# Shaping an antibody interface against a MIP18 family-like protein

How can an antibody grip a surface where hydrophobic side chains lie among charges and exposed backbone? It has to cover the nonpolar groups without stranding polar ones that would otherwise bond to water. This is the problem posed by a site of loops and helices on a MIP18 family-like domain-containing protein from Bacteroidota.

Target sequence: MDTEEMKILEMLKKVIDPELMVNIIDLGLVYGATFDAAGRQIDVALTLTSPGCPMGGIIIEDAQQTLESNYPGFNVNINLVWEPAWSIERLSAKGKAELGFS

Starting antibody Fv, heavy and light variable domains: VH: QVQLKQSGAELVRPGASVKLSCKASGYTFTTGQINWLKKRPGQGLEWIARIAPLLGNAYYNENFKDKATLTAEKSSSNVYMQLSSLTSEDSAVYFCARLEIVNTGEGSKTLAVWGTGTTVTVSS VL: DIVMTQSQKFMSTSGGDRVSITCKTSQNVDNELAWFQQKPGQSPKLLIYSASNRYTGVSDRFTGSGSGTEFIFTISYAQSEDLADYFCHQTYDPTYTFGAGTKLELK

In silico complex, binder last:
């Protein structure tokens, strides 16, 4: 993962799931990010804890706005993906502690 | 308007258990987390535990994991904390507080809304 | 656990003066630090979040600064309604911790 992709992941720690109160990185909802400087394009592969998550739109919009504000002039695309399905094994150690899984 | 209403004062005997309630209103109950805190005179606040009502899972301060148990009841918008095996050290004011996002897009979350507190007195 | 140290247990004011309270943390907490006010018999009231942001409805007399391991809370000109306990709180670590508090008293 390159330096700019790592910065994108760090910025996405500002995006909090309002039901769980854990950021989407510690929840393991971000499957990847790509940065194309020449094309001025950012693509994020994002999943949700379930297909029926009522906060999905809020999370997507928050991720979009967070990256757009840090990368003016970039086309930011938050791609909702379902494979592989999310599971609690994708939580970071911090995410597990915040939710009471150990 | 977000409010947390706590149950009334408790006078209990050593060795007993007590169950405190925190009723939430003015928001979607499955959003945010409810935290419980202990305040004794002359001491700082101690964080006991928190629960995400959506999941019902709780995370406990190591010092309280054998003392406190949190549950959430979605149908009534209540969070409960049971304190077991009470001693004089458990005499305190107990607060519930809601962890909220206070500035979206900035990743800011904090204990913005607090209940009024429940005094627990463990008689000698 | 992250230890939150407020070196001043008491501060005195004669009114109208500037009061500053320091909170030191045993580990980096980035900006995930809040300041609370608590008056006797009341619940804590959030004043400052994310180290320097005033919560809604909080007077501009209250300010916060710092990051990492050292934070400062300031009352620009203290008034009688500011007599209270003040404490810092961190949410960086999943185990939340608080400063022991600083009591602002009338001189």
């Amino acid at each position: 993962m390159d330096t700019e992709e790592m910065k994108i992941l760090e910025m996405l720690k500002k995006v909090i799931d309002p039901e769980l109160m854990v950021n989407i990185i510690d929840l393991g909802l971000v499957y990847g990010a790509t940065f194309d400087a020449a094309g001025r394009q950012i693509d994020v592969a994002l999943t949700l804890t379930s297909p029926g998550c009522p906060m999905g739109g809020i999370i997507i919009e928050d991720a979009q706005q967070t990256l757009e504000s840090n990368y003016p002039g970039f086309n930011v695309n938050i791609n909702l993906v379902w494979e592989p399905a999310w599971s609690i094994e994708r939580l970071s150690a911090k995410g597990k502690a915040e939710l009471g899984f150990s | 308007q977000v409010q947390l209403k706590q149950s009334g004062a408790e006078l209990v005997r050593p060795g007993a258990s007590v169950k405190l309630s925190c009723k939430a209103s003015g928001y979607t109950f499955t959003t945010g987390q409810i935290n419980w805190l202990k305040k004794r005179p002359g001491q700082g606040l101690e964080w006991i535990a928190r629960i995400a009502p959506l999941l019902g899972n709780a995370y406990y301060n190591e010092n309280f994991k054998d003392k406190a148990t949190l549950t959430a009841e979605k149908s009534s918008s209540n969070v409960y904390m049971q304190l077991s095996s009470l001693t004089s050290e458990d005499s305190a004011v107990y607060f519930c507080a809601r962890l909220e996002i206070v500035n979206t897009g900035e990743g800011s979350k904090t204990l913005a809304v607090w209940g009024t507190g429940t005094t627990v007195t463990v008689s000698s | 656990d992250i230890v939150m140290t407020q070196s001043q247990k008491f501060m005195s004011t004669s009114g109208g003066d500037r009061v500053s309270i320091t909170c030191k943390t045993s580990q980096n907490v980035d900006n995930e630090l809040a300041w609370f006010q608590q008056k006797p018999g009341q619940s804590p009231k959030l004043l400052i979040y994310s180290a320097s942001n005033r919560y809604t409805g909080v007077s501009d007399r209250f300010t916060g600064s710092g990051s990492g391991t050292e934070f400062i809370f300031t009352i620009s000109y203290a008034q009688s309604e500011d007599l209270a306990d003040y404490f810092c709180h961190q949410t960086y670590d999943p185990t939340y911790t608080f400063g022991a508090g600083t009591k602002l008293e009338l001189k």

Residues are numbered sequentially along each chain, not by an antibody convention. All structures and binding effects here are computed and would need confirming by experiment.

At the outset, the three heavy-chain binding loops (CDR-H1, H2 and H3) surround the target loop from Ile16 to Met21. CDR-H2 and the light chain's CDR-L3 also meet the target between Lys94 and Phe101. Each mutant is built on, and compared with, the best design so far, called the current lead.

## Heavy-chain Thr30Asp/Leu54Phe/Glu106Ser with light-chain Pro94Trp

These substitutions together leave predicted affinity about level, so the starting design remains the current lead. Light-chain Trp94 lies against target Glu98, Leu99 and Gly100, whereas proline met Lys94, Ala97 and Glu98. Heavy-chain Phe54 moves from target Glu19 to Pro54. The antibody repositions, gaining contacts around target Pro18 and Glu19 but losing others at Leu20, Ala97 and Phe101, a trade that seems to cancel out.

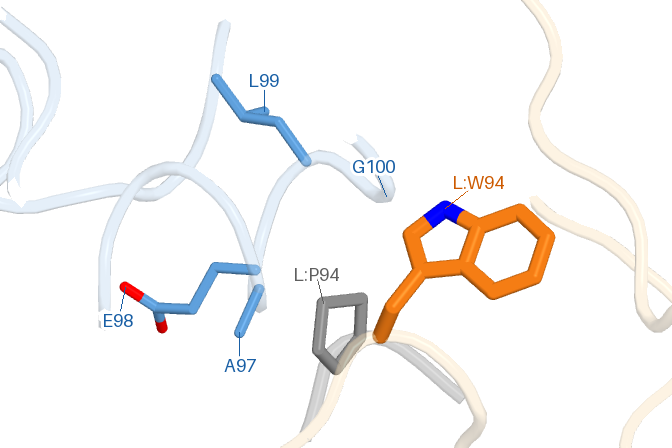
Light-chain Pro94Trp near target Ala97 to Gly100, with the old binder laid onto the new pose, the old side chain gray, the new one orange and target residues blue. These views use one predicted model apiece and draw its polar contacts as dashes; some don't hold up in repeat predictions, and the text doesn't count them.

## Heavy-chain Gly107Ala/Ser108Arg

Gly107Ala/Ser108Arg comes out behind in the prediction. In CDR-H3, Gly107 forms a backbone-to-backbone hydrogen bond with target Lys14. Alanine exchanges this for contact with target Ile16, which Arg108, like the serine before it, only grazes. The lost bond may matter, but the two substitutions cannot be separated.

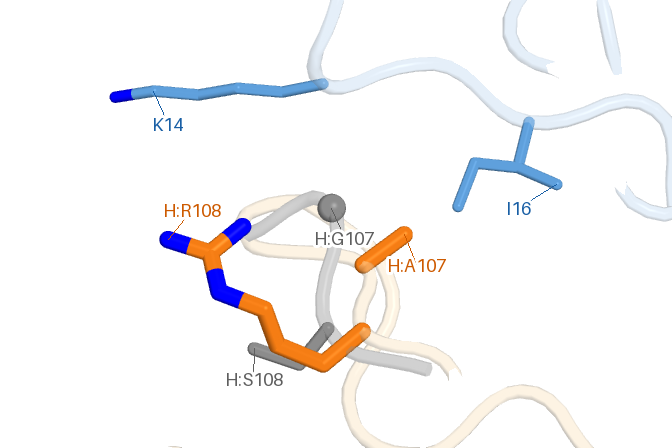
Heavy-chain Gly107Ala/Ser108Arg beside target Lys14 and Ile16.

## Heavy-chain Thr31Tyr/Glu106Trp

The aromatic pair Thr31Tyr/Glu106Trp is a poorer predicted binder. In CDR-H1, Tyr31 rests against target Glu19 and Met55, which threonine only brushed, and heavy-chain Gly32 adds a backbone hydrogen bond to Glu19. Trp106 stays at the fringe near target Lys14. These added contacts do not explain the loss.

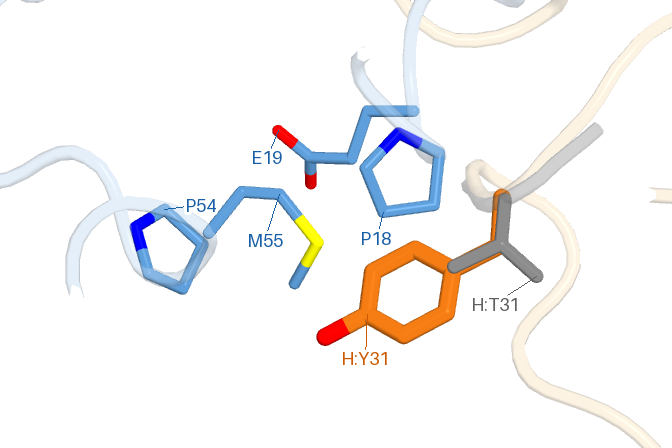
Heavy-chain Thr31Tyr with target Pro18, Glu19, Pro54 and Met55.

## Heavy-chain Leu99Thr

With Leu99Thr in CDR-H3, predicted affinity falls. Both side chains contact target Met21, but threonine is shorter and more polar, and probably covers methionine less well. A new backbone bond from heavy-chain Gly32 to target Glu19 and a salt bridge from heavy-chain Arg50 to target Glu98 do not compensate.

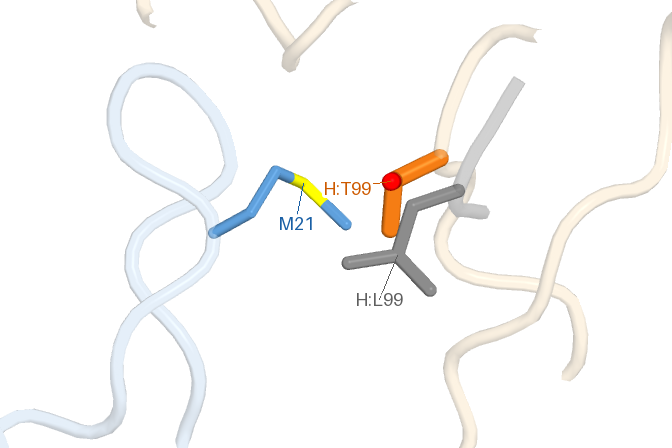
Heavy-chain Leu99Thr next to target Met21.

## Heavy-chain Leu55Ile

Leu55Ile brings a predicted gain and becomes the current lead. This CDR-H2 position keeps its contacts with target Leu20 and Leu99 and now also reaches Phe101. Isoleucine is as large as leucine but branches closer to the backbone, a shape that apparently suits this hydrophobic patch better.

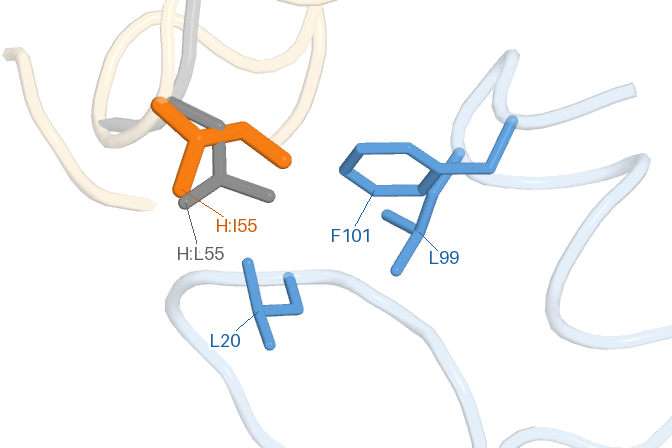
Heavy-chain Leu55Ile among target Leu20, Leu99 and Phe101.

## Heavy-chain Thr31Val/Gly32Lys/Leu54Met/Glu106Asp

Thr31Val/Gly32Lys/Leu54Met/Glu106Asp comes out far behind in the prediction, with no reliable binding arrangement. In the current lead, Gly32 hydrogen-bonds to target Pro18, backbone to backbone, and Leu54 lies against target Glu19 and Leu20. Lysine may crowd the close approach at position 32, though the other substitutions could contribute.

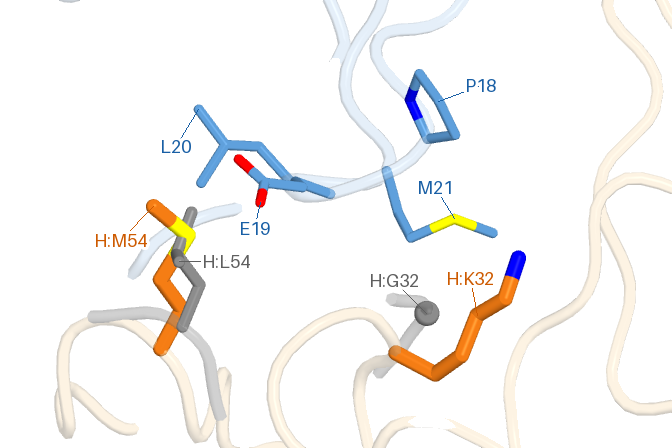
Heavy-chain Gly32Lys/Leu54Met with target Pro18 to Met21.

## Heavy-chain Glu100Ser/Gly105Thr

Predicted affinity rises with Glu100Ser/Gly105Thr, and both CDR-H3 substitutions are carried forward. Contacts say little about why: position 100 skims target Met21 before and after, and Thr105 makes only a faint new approach to target Lys14. Removing a negative charge near an acidic target, or stiffening the loop by replacing glycine, might help.

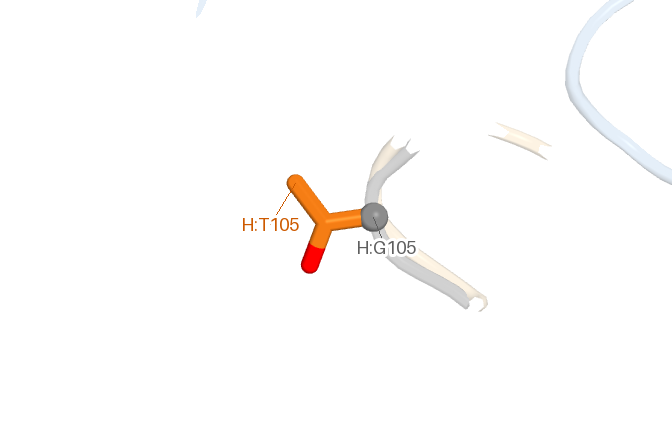
Heavy-chain Gly105Thr, with no target residue near enough to draw.

## Heavy-chain Gln33Leu/Arg50His/Ala52Val/Leu54Lys

Gln33Leu/Arg50His/Ala52Val/Leu54Lys comes out ahead in the prediction and becomes the current lead. In CDR-H1, Leu33 gives up glutamine's hydrogen bond to the target Leu20 backbone but offers Met21 a nonpolar neighbor. In CDR-H2, His50 keeps the bond to the target Glu98 backbone and also nestles against that residue. Val52 reaches target Leu20 and Leu99, where alanine made no lasting contact, and Lys54 adds a salt bridge to target Glu19.

Nearby, heavy-chain Tyr59 gains contact with target Glu98, while Ile55 leaves target Leu20 and Asn57 loses its links to target Gly100 and Phe101. The mix of hydrophobic filling and charge pairing plausibly explains the gain, but no single substitution can claim it.

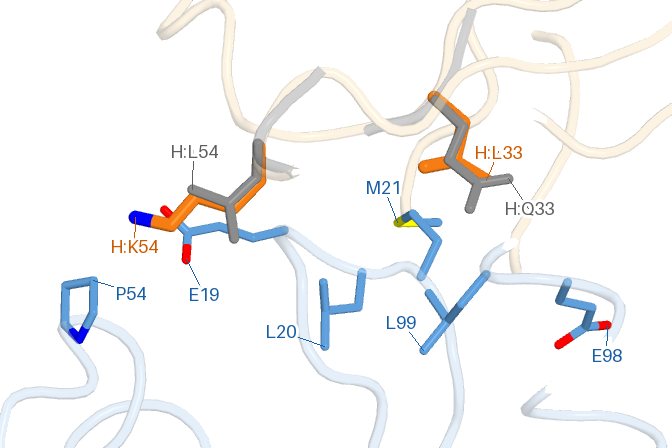
Heavy-chain Gln33Leu/Leu54Lys with target Glu19, Leu20, Met21, Pro54, Glu98 and Leu99.

## Heavy-chain Thr30Gly/Gly32Arg/Leu33Val/Ala58Gly

Thr30Gly/Gly32Arg/Leu33Val/Ala58Gly produces a large predicted loss, and the complex cannot be modelled with confidence. Thr30 and Ala58 are peripheral, but Gly32 and Leu33 hold target Pro18 and Met21. A long side chain at position 32 is again a suspect, as is the shortening of Leu33.

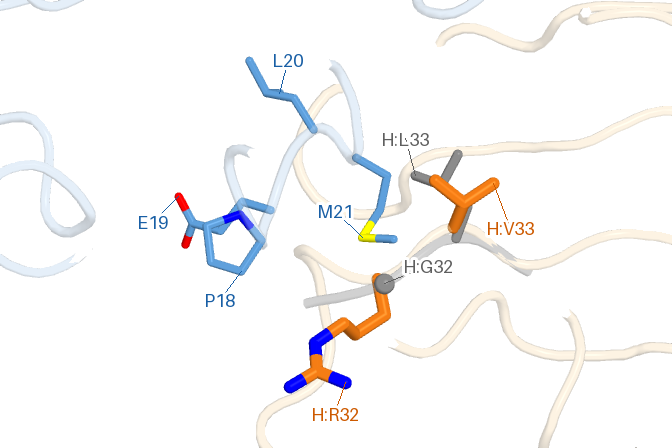
Heavy-chain Gly32Arg/Leu33Val, laid onto the earlier design's pose, with target Pro18 to Met21.

## Heavy-chain Thr31Tyr/Asn57Gly/Gly107Ser with light-chain Tyr92Asp

This combination is a poorer predicted binder. Heavy-chain Tyr31 again meets target Glu19 and Met55, and Ser107 hydrogen-bonds to target Asp62 and the Lys14 backbone. However, hydrogen bonds disappear from heavy-chain position 57 to target Leu99, from light-chain position 92 to target Lys94, and from heavy-chain Lys109 to target Met21. Those losses may outweigh the additions.

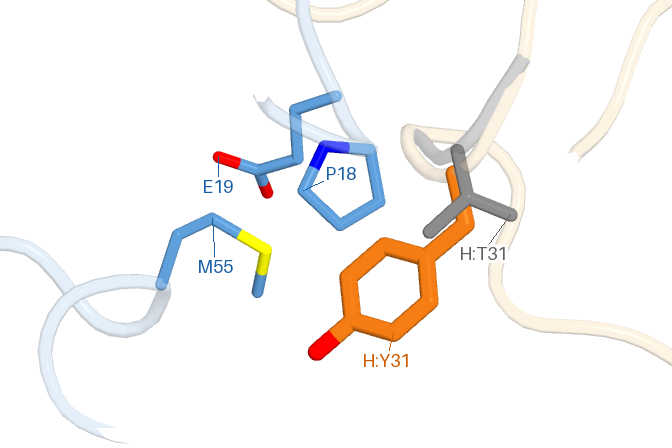
Heavy-chain Thr31Tyr near target Pro18, Glu19 and Met55.

## Heavy-chain Leu33Phe/Asn57Asp

Predicted affinity falls with Leu33Phe/Asn57Asp. Phe33 touches target Leu20 as well as Met21, while heavy-chain Val52 loses Leu20. Asp57 contacts target Phe101 but lacks asparagine's hydrogen bond to the target Leu99 backbone. An amide can donate such a bond and a carboxylate cannot, which may account for the loss.

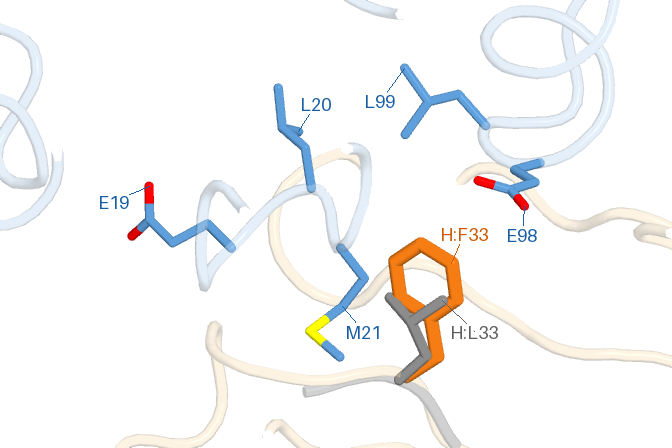
Heavy-chain Leu33Phe beside target Glu19 to Met21, Glu98 and Leu99.

## Light-chain Tyr92Trp

Tyr92Trp makes no clear difference in the prediction, and the current lead stands. This CDR-L3 residue bonds to target Lys94 through its own backbone, and tryptophan preserves that link. Since the bond vanished in the mutant carrying aspartate here, an aromatic side chain may help position the backbone.

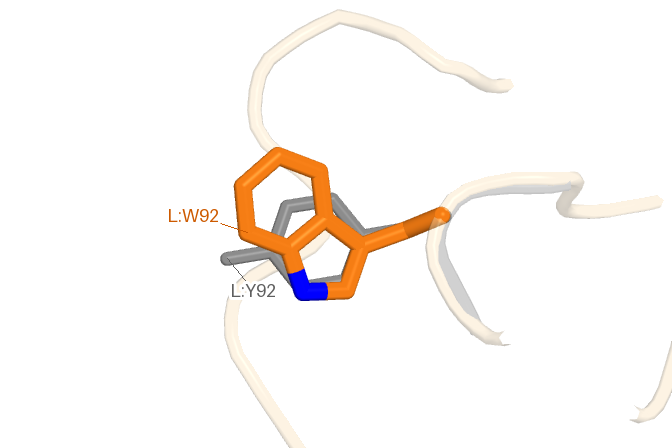
Light-chain Tyr92Trp, with no target residue within drawing range.

## Heavy-chain Thr31Gly/Gly32Tyr/Asn57Ser with light-chain Pro94Arg

With these substitutions, predicted affinity falls sharply and the binding geometry becomes uncertain. They alter the residues that hydrogen-bond to target Pro18 and Leu99, heavy-chain Gly32 and Asn57, and put a positive charge where light-chain Pro94 meets target Lys94 and Glu98. Bulk at position 32 is a recurring feature, but the cause is unresolved.

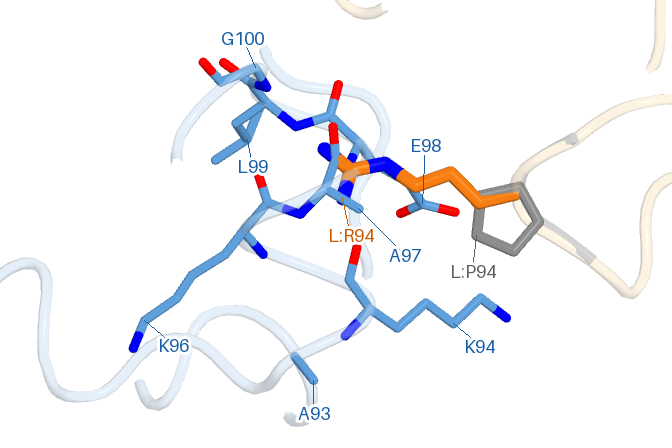
Light-chain Pro94Arg, laid onto the earlier design's pose, near target Lys94, Ala97 and Glu98.

## Heavy-chain Asn57Pro/Leu99Asn/Thr104Gly/Gly107Leu

Asn57Pro/Leu99Asn/Thr104Gly/Gly107Leu is a much poorer predicted binder, without a dependable model of the complex. Proline cannot donate Asn57's hydrogen bond, Asn99 puts a polar group at the position facing target Met21, and Gly104 removes the side chain that meets target Asp62. Any of these, or the added bulk at 107, could contribute.

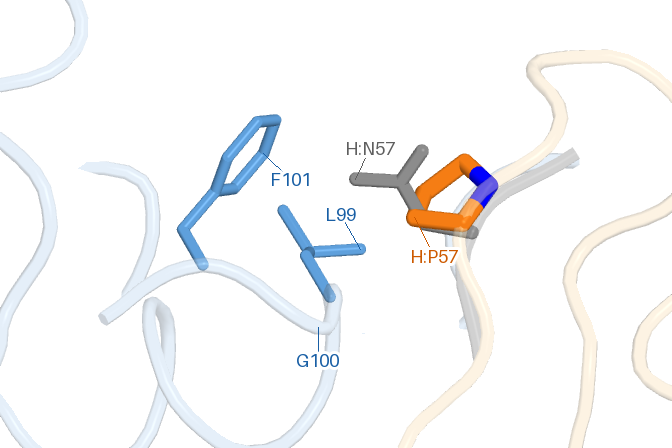
Heavy-chain Asn57Pro, laid onto the earlier design's pose, beside target Leu99, Gly100 and Phe101.

## Heavy-chain Leu33Phe

On its own, Leu33Phe leaves predicted affinity essentially unchanged and is not kept. The ring retains target Met21 and takes over Leu20 from heavy-chain Val52. At target Glu98, heavy-chain Lys109 gains a salt bridge while Tyr59 loses contact. This even trade points to Asn57Asp as the likely liability in the earlier pair.

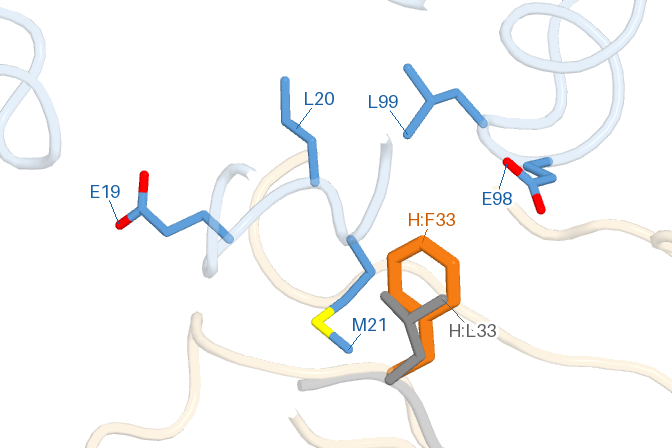
Heavy-chain Leu33Phe with target Glu19, Leu20, Met21, Glu98 and Leu99.

## Heavy-chain Thr30Arg/Val52Pro/Leu99Trp/Thr105Ile

A large predicted loss follows Thr30Arg/Val52Pro/Leu99Trp/Thr105Ile, and no convincing placement emerges. Positions 30 and 105 are marginal, whereas Val52 contacts target Leu20 and Leu99, and heavy-chain Leu99 contacts target Met21. Proline may distort CDR-H2 and tryptophan may overfill the space by Met21, though neither is tested alone.

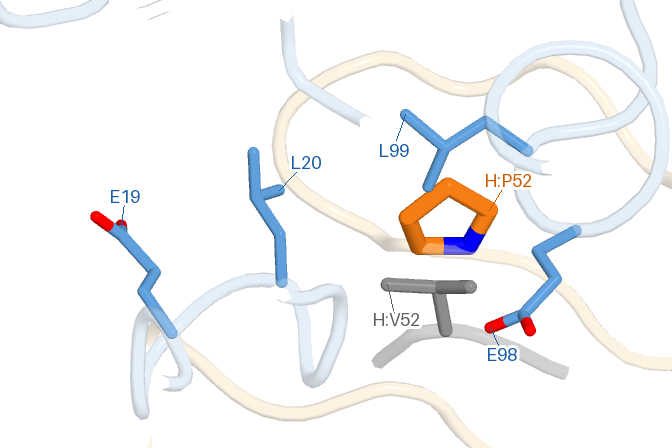
Heavy-chain Val52Pro near target Glu19, Leu20, Glu98 and Leu99.

## Heavy-chain Thr30Glu with light-chain Pro94Thr

This pair ties with the current lead in the prediction and is not adopted. Heavy-chain Glu30 remains on the edge of target Glu19, and light-chain Thr94 reproduces proline's contacts with target Lys94 and Glu98. Heavy-chain Lys54 picks up target Leu20 without evident benefit.

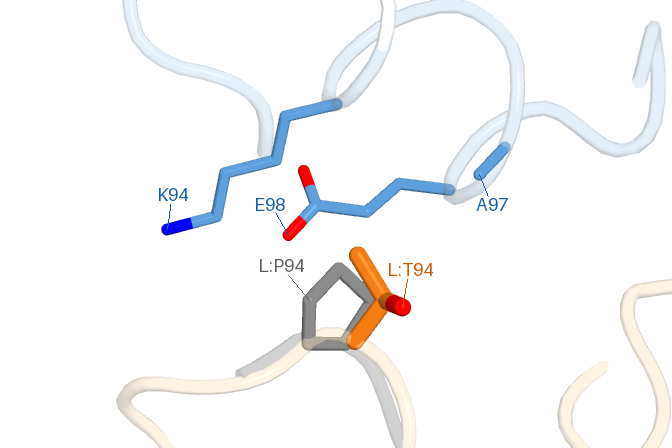
Light-chain Pro94Thr with target Lys94, Ala97 and Glu98.

## Heavy-chain Lys54Asn/Lys109Arg with light-chain Tyr92Gln/Pro94Asn

This mutant comes out behind in the prediction. Heavy-chain Asn54 replaces the salt bridge to target Glu19 with a hydrogen bond, while Arg109 keeps lysine's contacts with target Ile16 and Met21. Light-chain Gln92 loses the bond to target Lys94, and Asn94 trades contact with Lys94 for a bond to the target Met21 backbone. The lost charge pair and looser hold on Lys94 are plausible causes.

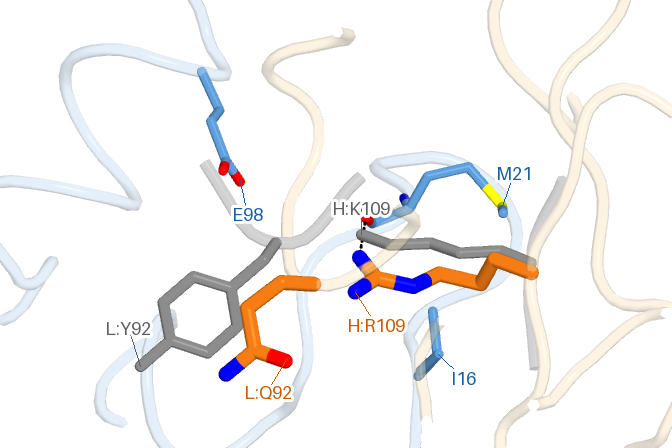
Heavy-chain Lys109Arg and light-chain Tyr92Gln with target Ile16, Met21 and Glu98.

## The resulting design and what the target favors

The best design carries heavy-chain Gln33Leu/Arg50His/Ala52Val/Leu54Lys/Leu55Ile/Glu100Ser/Gly105Thr and the original light chain. It is a far better predicted binder than the start, with a confidently modelled interface.

Final sequence: VH: QVQLKQSGAELVRPGASVKLSCKASGYTFTTGLINWLKKRPGQGLEWIAHIVPKIGNAYYNENFKDKATLTAEKSSSNVYMQLSSLTSEDSAVYFCARLSIVNTTEGSKTLAVWGTGTTVTVSS VL: DIVMTQSQKFMSTSGGDRVSITCKTSQNVDNELAWFQQKPGQSPKLLIYSASNRYTGVSDRFTGSGSGTEFIFTISYAQSEDLADYFCHQTYDPTYTFGAGTKLELK

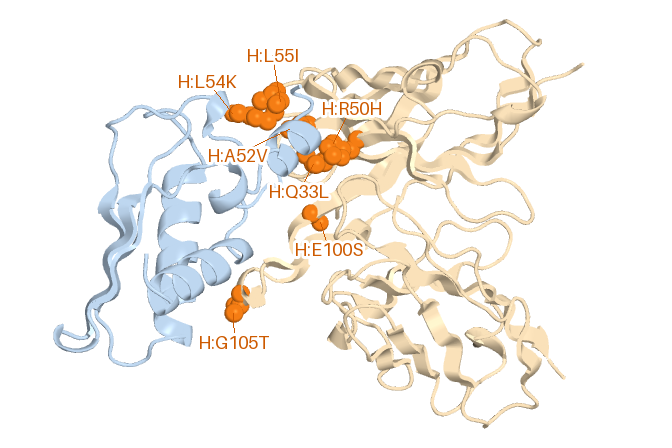
The whole final complex, with the target pale blue, the binder pale orange and side chains that differ from the start as orange spheres.

The predictions favor medium-sized hydrophobic side chains on the target's nonpolar patches. Heavy-chain Leu33, Leu99 and Ile101 surround target Met21, with Ile101 extending to Ile16 and Pro18. Heavy-chain Val52 covers target Leu20 and Leu99, and Ile55 meets Phe101.

Around these, they favor specific polar partners. Heavy-chain Lys54 pairs with target Glu19, while heavy-chain Gly32, His50, Asn57 and Lys109 bond to the target backbone at Pro18, Glu98, Leu99 and Met21, respectively. Heavy-chain Tyr59 and Thr104 cover target Ala97–Glu98 and Asp62. On the light chain, an aromatic residue at 92 and a compact one at 94 suit target Lys94.

The predictions argue against a shorter, polar residue at heavy-chain 99 and against giving up the amide at 57. Bulk at heavy-chain 32 also looks risky, although it appears only alongside other substitutions. Larger aromatic rings bring no predicted gain wherever they are tried, so matching shape and keeping the backbone hydrogen bonds look more promising than adding surface.